# Side-chain replacements in a minibinder against a UDP-glucose/GDP-mannose dehydrogenase domain protein

The target was a UDP-glucose/GDP-mannose dehydrogenase C-terminal domain-containing protein from Viridiplantae.

Target sequence: MRPLPTSMAGVSRVSPVSFLNAKPSIAIFLLRMVSAMFNTIRNKKIAMLGFAFKKDTGDTRETPAIDVGKGLIEDGAQLAIYDPQVKEDQIAYDMEGMMGNITCYKTAKEALQDAHAVTIMTEWDEFKSYDWKEIYDVMQKPAFVFDGRLILDHDHLREIGFIVYALGKPIDPFIKSAEGA

Starting 72-residue minibinder: MKSRAYRILERESEGHIKYLEKNIEDEELYEFLKNMVYNAFTVATTFLAGDEEKQYRFFSLLMKDVYDMAFN

Predicted structure:
Amino acid sequence: MRPLPTSMAGVSRVSPVSFLNAKPSIAIFLLRMVSAMFNTIRNKKIAMLGFAFKKDTGDTRETPAIDVGKGLIEDGAQLAIYDPQVKEDQIAYDMEGMMGNITCYKTAKEALQDAHAVTIMTEWDEFKSYDWKEIYDVMQKPAFVFDGRLILDHDHLREIGFIVYALGKPIDPFIKSAEGA
Amino acid sequence: MKSRAYRILERESEGHIKYLEKNIEDEELYEFLKNMVYNAFTVATTFLAGDEEKQYRFFSLLMKDVYDMAFN
């Protein structure tokens, strides 16, 4: 029997949607999963959707997107960033001279064109409303989705053909079956 | 045909999950952490198969992250 939930459990708990912001170790965990699930990301286009700390703001203070983005670039990726409100000048400031490996786009679809993977770093509502089948069609295959904010319909993405890792969720059964081959 | 690393990491994963189940009161947090442990195990034994030292290092680092989230 699992430990009983504490009655105090309703007080100040971190929800799954906000876990990415709660502790730096969770952003590092996500980065390590991305790096391990690719053989190499060197010279691959990796899209980042969201750079703000939270939706509906241009505030980047303490955003995990900075550490994840730096780690991807250090592993050799070309980073493609789209955020509805964060301007390129702010990204350039936060990324401290790494802009030679970053392109900022005005739309998510431009960021995703020919990308091998997309990471969801901010819970912007518009990301949920995209035509993910159309996005799949313009991405390199196999196309990966790393949902760090748990906002996408993961079963639907898998039906389309994406390999999906959602932070803190069971891993894609397709990936598990590969270990038995 | 399970490798030596697979068997070791499977046993360690089960141990970590048992420990987390006994020590994490928040059901939602426990499920989150349990899935992180299983995800680390699965990636180590699939995407990193064939490189035991990389499998162990990867798993060990991710367990540090899991425990930091759980207790710090």

All structures and binding outcomes below are predictions, with no experimental measurement behind them.

## 1. M36R

M36R was predicted to be strongly deleterious. In the starting design, M36 on binder helix 2 lay against target F29, whereas the variant could not be placed reliably. A charged guanidinium group was probably a poor partner for this nonpolar surface. The starting sequence remained the working design.

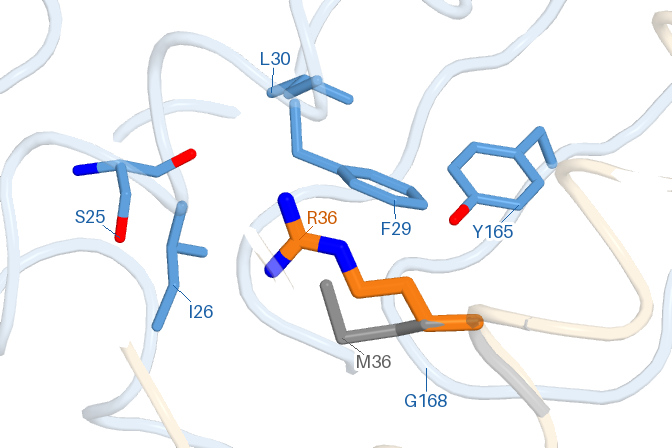
M36R overlaid on the earlier pose near target F29 and Y165, with the old side chain gray, the new one orange and target residues blue. Each close-up shows one of several predicted models, with close polar atoms joined by dashes; the discussion ignores those that don't recur across predictions.

## 2. T42V

Computed binding was essentially unchanged by T42V, which was not retained. Both side chains at this helix 2 position touched target I171, suggesting that the threonine hydroxyl contributed little. New contacts of binder N39 with target P170 and binder F47 with target F144 brought no evident advantage.

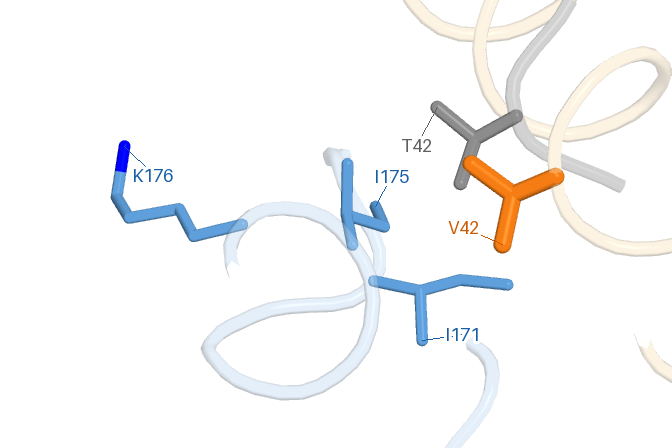
T42V beside target I171, I175 and K176.

## 3. D26A

The D26A variant was far inferior by the score and was discarded. Binder loop residue D26 had formed a salt bridge with target R13, which alanine cannot make, and no dependable binding mode emerged. The charge pair may have helped to orient the binder.

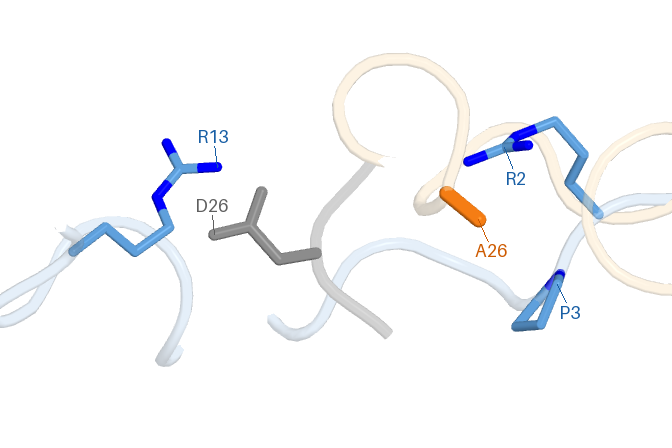
D26A on the earlier pose, with target R2, P3 and R13.

## 4. E28R and F32E

With E28R and F32E together, computed binding went down, and neither was kept. On helix 2, E28 had only grazed target P16, while F32 had nestled against target F19, L167 and G168. The variant's placement was uncertain. A carboxylate in that largely nonpolar site was a plausible cause, although the two effects were not separated.

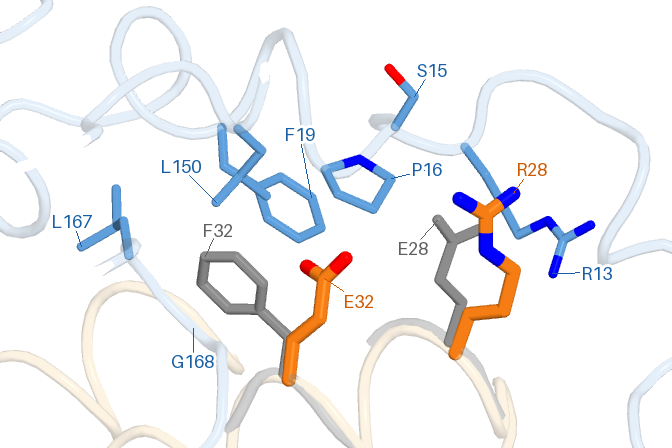
E28R and F32E on the earlier pose, near target R13, P16, F19 and L167.

## 5. L62K

L62K sent computed binding sharply down and was rejected. On helix 3, L62 had sat among target F29, R32 and M33; with lysine, no well-defined complex was obtained. The replacement probably disrupted hydrophobic packing while bringing a positive charge close to the target arginine.

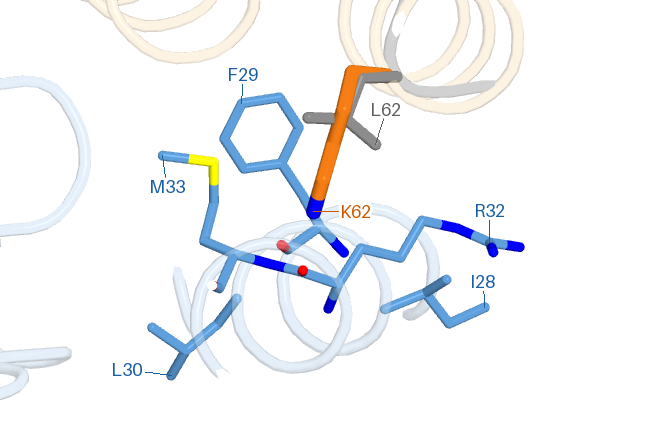
L62K superimposed on the earlier pose, with target F29, R32 and M33.

## 6. F32Y

F32Y was predicted to be deleterious, so phenylalanine stayed. Its contacts with target F19, L167 and G168 gave way to an uncertain arrangement. Tyrosine adds only a hydroxyl, which suggests that the site lacked either room or a hydrogen-bond partner at the ring's tip.

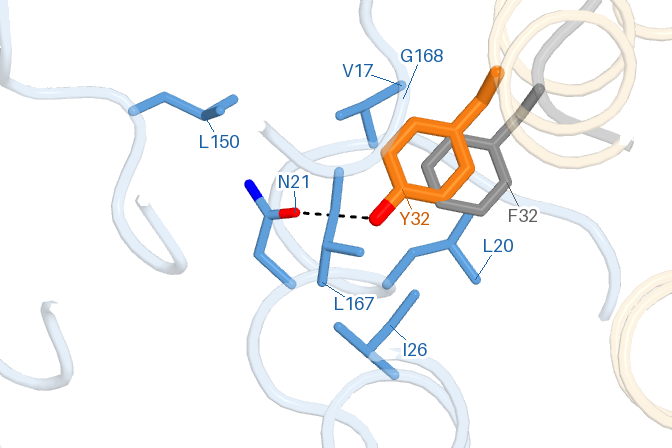
F32Y with target I26, L167 and G168.

## 7. L61A and L62F

The pair L61A and L62F was inferior by the score and was dropped. Both helix 3 leucines had touched target R32, with binder L62 also reaching target F29 and M33. The variant had no trustworthy pose. Either the surface lost with alanine or the bulk of phenylalanine could have been responsible.

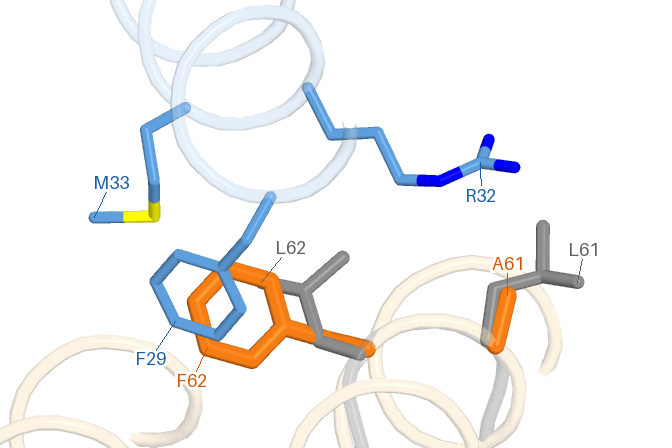
L61A and L62F on the earlier pose, facing target F29, R32 and M33.

## 8. N35W

Computed binding went down with N35W, leaving the working design unchanged. On helix 2, N35 had hydrogen-bonded to the backbone of target G168 and rested along the target loop from G168 to P170. The variant did not dock convincingly, perhaps because a large indole could not reproduce the small amide's fit.

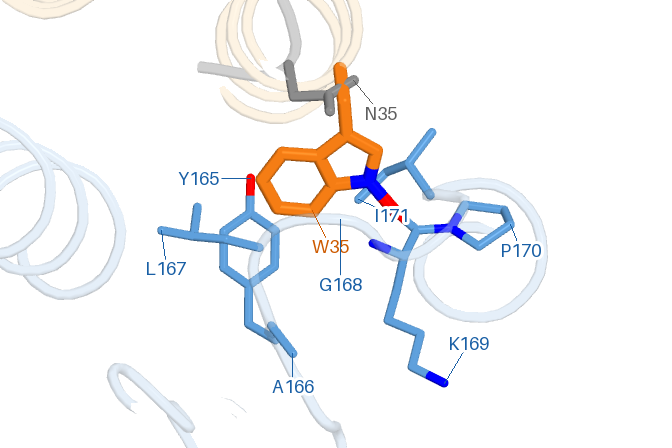
N35W alongside target residues Y165 to I171.

## 9. M69I

M69I was predicted to be strongly beneficial and entered the working design. On helix 3, methionine had contacted target F19 and I26, whereas isoleucine met target S25 and I26. As the binder shifted, its F47 reached target F144 and its D65 left target S25. The shorter, branched side chain may have allowed better seating, although these modest contact changes did not fully explain so large a gain.

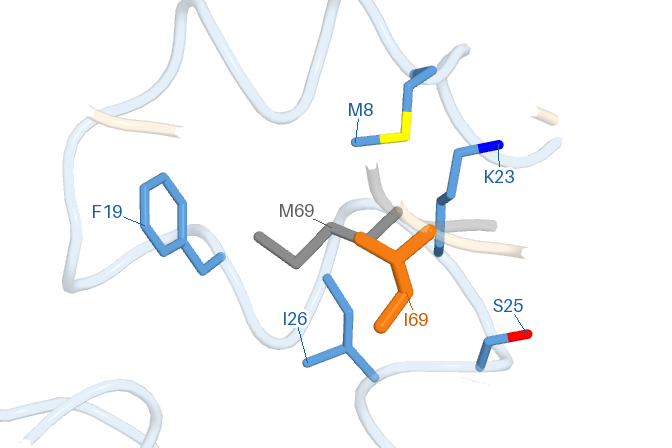
M69I near target F19, K23, S25 and I26.

## 10. F47Y

Against the new working design, F47Y was inferior by the score and was set aside. On helix 2, F47 had occupied a hydrophobic patch formed by target M37, F144 and I175. Tyrosine instead met target K141 and P142 in a different binding mode, possibly because its hydroxyl was costly to bury in the original patch.

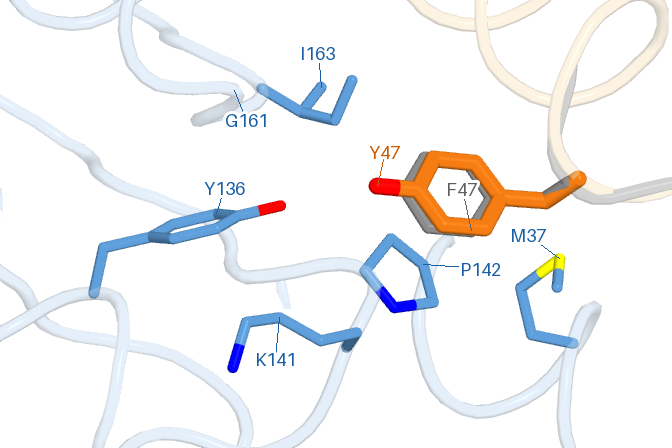
F47Y with the old binder laid onto the new pose, near target M37, K141 and P142.

## 11. F47I and F58I

Combining F47I with F58I moved computed binding up, and both were carried forward. Binder I47 kept target M37 but lost F144 and I175. On helix 3, I58 only brushed target A36, where phenylalanine had engaged both R32 and A36.

In the shifted pose, binder T46 reached target I175, binder L48 met target N39, and the backbone of binder I69 hydrogen-bonded to target K23. Smaller side chains may have let the helices settle more favorably, but neither replacement could be credited alone.

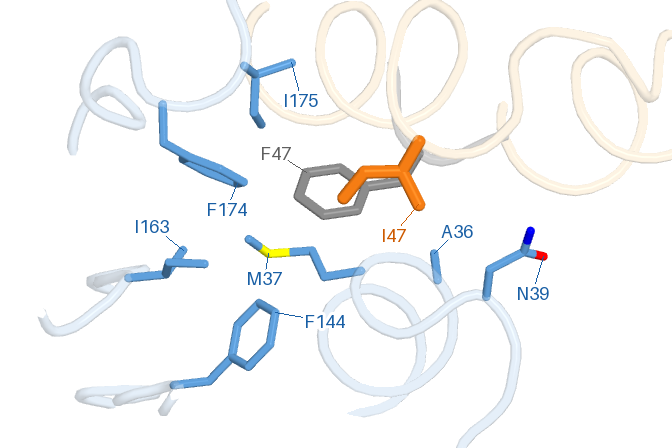
F47I among target A36, M37, F144 and I175.

## 12. M36L

The M36L variant was superior by the score and became the working design. Leucine preserved the contact with target F29. Binder N39 gained hydrogen bonds to target Y165 and the G168 backbone, binder F32 exchanged target G168 for I26, and binder N35 lost touch with target K169 and P170. Being nonpolar but less flexible than methionine, leucine may have positioned its helix 2 neighbors better.

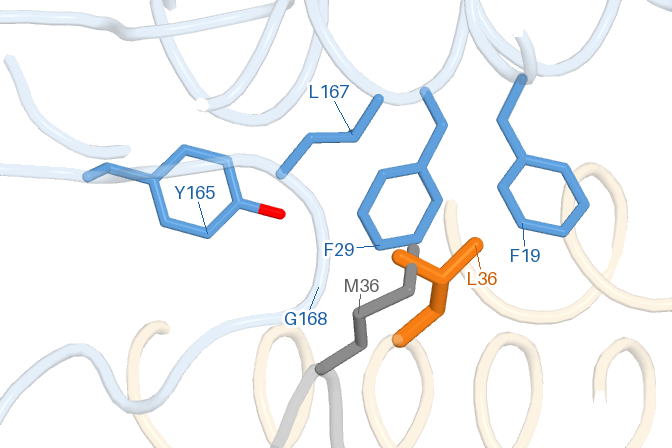
M36L with target F19, F29, Y165 and G168.

## 13. L61E

L61E was predicted to be neutral and was not adopted. Glutamate maintained the contact with target R32 and added a salt bridge to it, while binder V43 lost target M37. The arginine was already paired with binder D65, so a second acidic partner may have offered little.

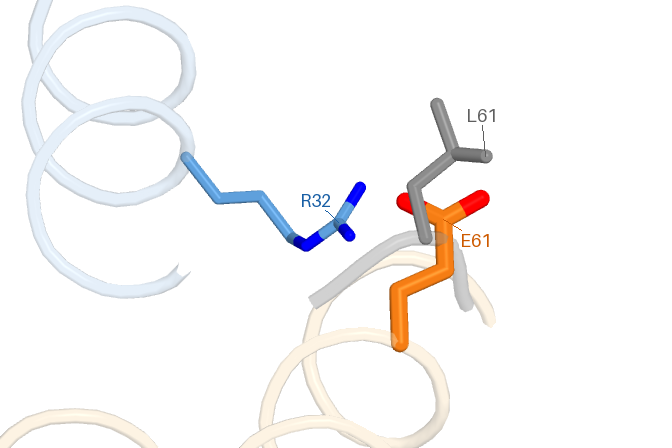
L61E next to target R32.

## 14. V43A and I69S

Computed binding dropped steeply with V43A and I69S, and both were rejected. On helix 2, V43 had spanned target M33, A36 and M37, but alanine reached only M33. Binder S69 still touched target I26 and hydrogen-bonded to target S25 through side chain and backbone, while the bond to target K23 disappeared and the pose shifted. Lost nonpolar packing at either or both positions probably outweighed the new bonds.

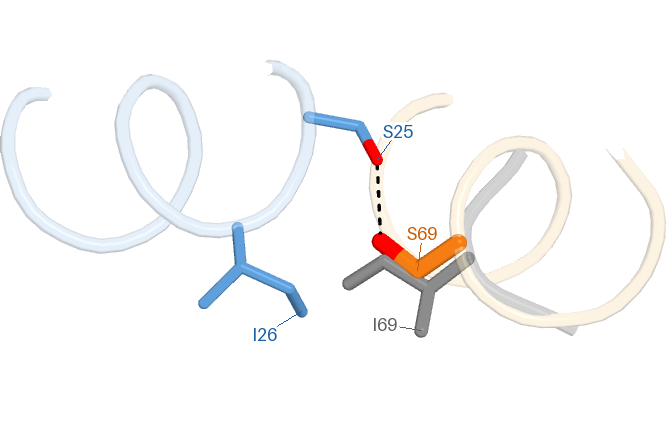
I69S with the old binder laid onto the new pose, beside target S25 and I26.

## 15. F32Y and T42I

Together, F32Y and T42I were predicted to be strongly deleterious and were not kept. Binder F32 had contacted target F19, I26 and L167, whereas tyrosine touched only G168. Binder I42 retained target I171 and added K176. The binder moved, and its N39 lost the hydrogen bond to target G168. Variant 6 pointed to tyrosine as a likely cause, although a contribution from T42I could not be excluded.

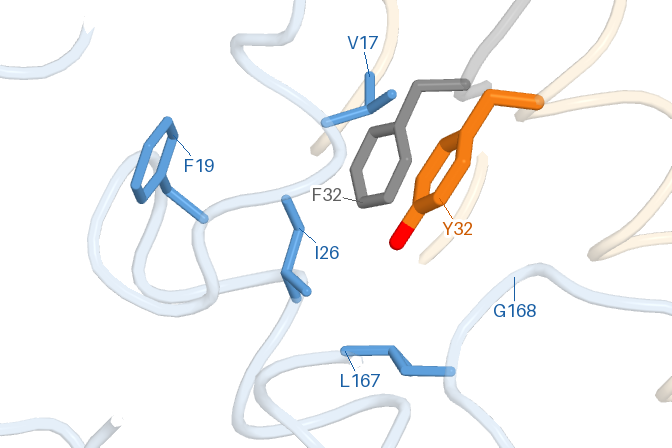
F32Y near target V17, F19, I26, L167 and G168.

## 16. F32Y

On its own, F32Y was far inferior to the working design by the score and was again discarded. The ring kept target F19 and I26 but traded L167 for G168. In the displaced pose, binder N39 lost its hydrogen bond to target Y165 and its packing against Y165 and G168. The hydroxyl was thus sufficient for a large predicted loss, possibly by disturbing the adjacent polar network.

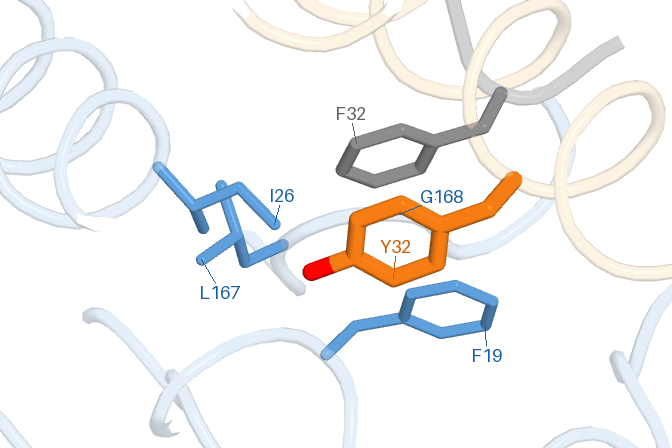
F32Y facing target F19, I26, L167 and G168.

## 17. L36Y

L36Y drove computed binding far down, so leucine was retained. It had rested on target F29, while the tyrosine variant yielded no reliable complex. Taken with M36R and M36L, this suggested a site suited to medium-sized nonpolar side chains and intolerant of larger, more polar ones.

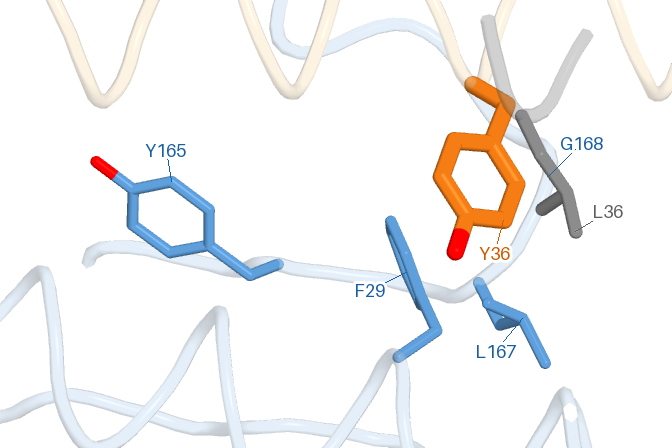
L36Y with target F29, Y165, L167 and G168.

## Final design and interface requirements

The best design carried M36L, F47I, F58I and M69I. It was far superior to the start by the score, and its interface was predicted with confidence.

Final sequence: MKSRAYRILERESEGHIKYLEKNIEDEELYEFLKNLVYNAFTVATTILAGDEEKQYRIFSLLMKDVYDIAFN

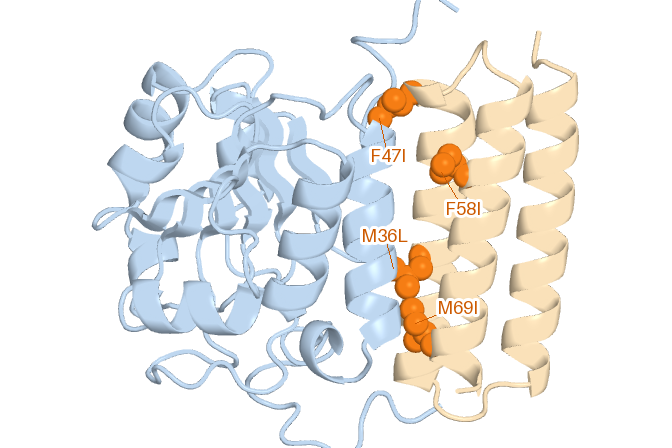
The final complex, with the target pale blue, the binder pale orange and side chains that differ from the start as orange spheres.

The predictions favored a hydrophobic face on binder helices 2 and 3. Binder L36, L62 and V66 gathered around target F29, while binder V43 and I47 together covered target M33, A36 and M37. Leucine was preferred at binder position 36 and isoleucine at 69, and position 32 favored phenylalanine against target F19, I26 and L167. Isoleucines at binder positions 47 and 58 were supported only as a pair.

Polar contacts bordered this core. The small amides of binder N35 and N39 hydrogen-bonded to the target backbone around G168, the latter also engaging target Y165, and binder D65 paired with target R32. Aspartate was also favored over alanine at binder position 26, although it was not among the final contacts. Binder position 42 tolerated valine, and 61 tolerated glutamate.

The predictions argued against positive charge at binder positions 36 and 62, tyrosine at 32, 36 and 47, tryptophan at 35, and shrinking the side chains at 43 and 69 together.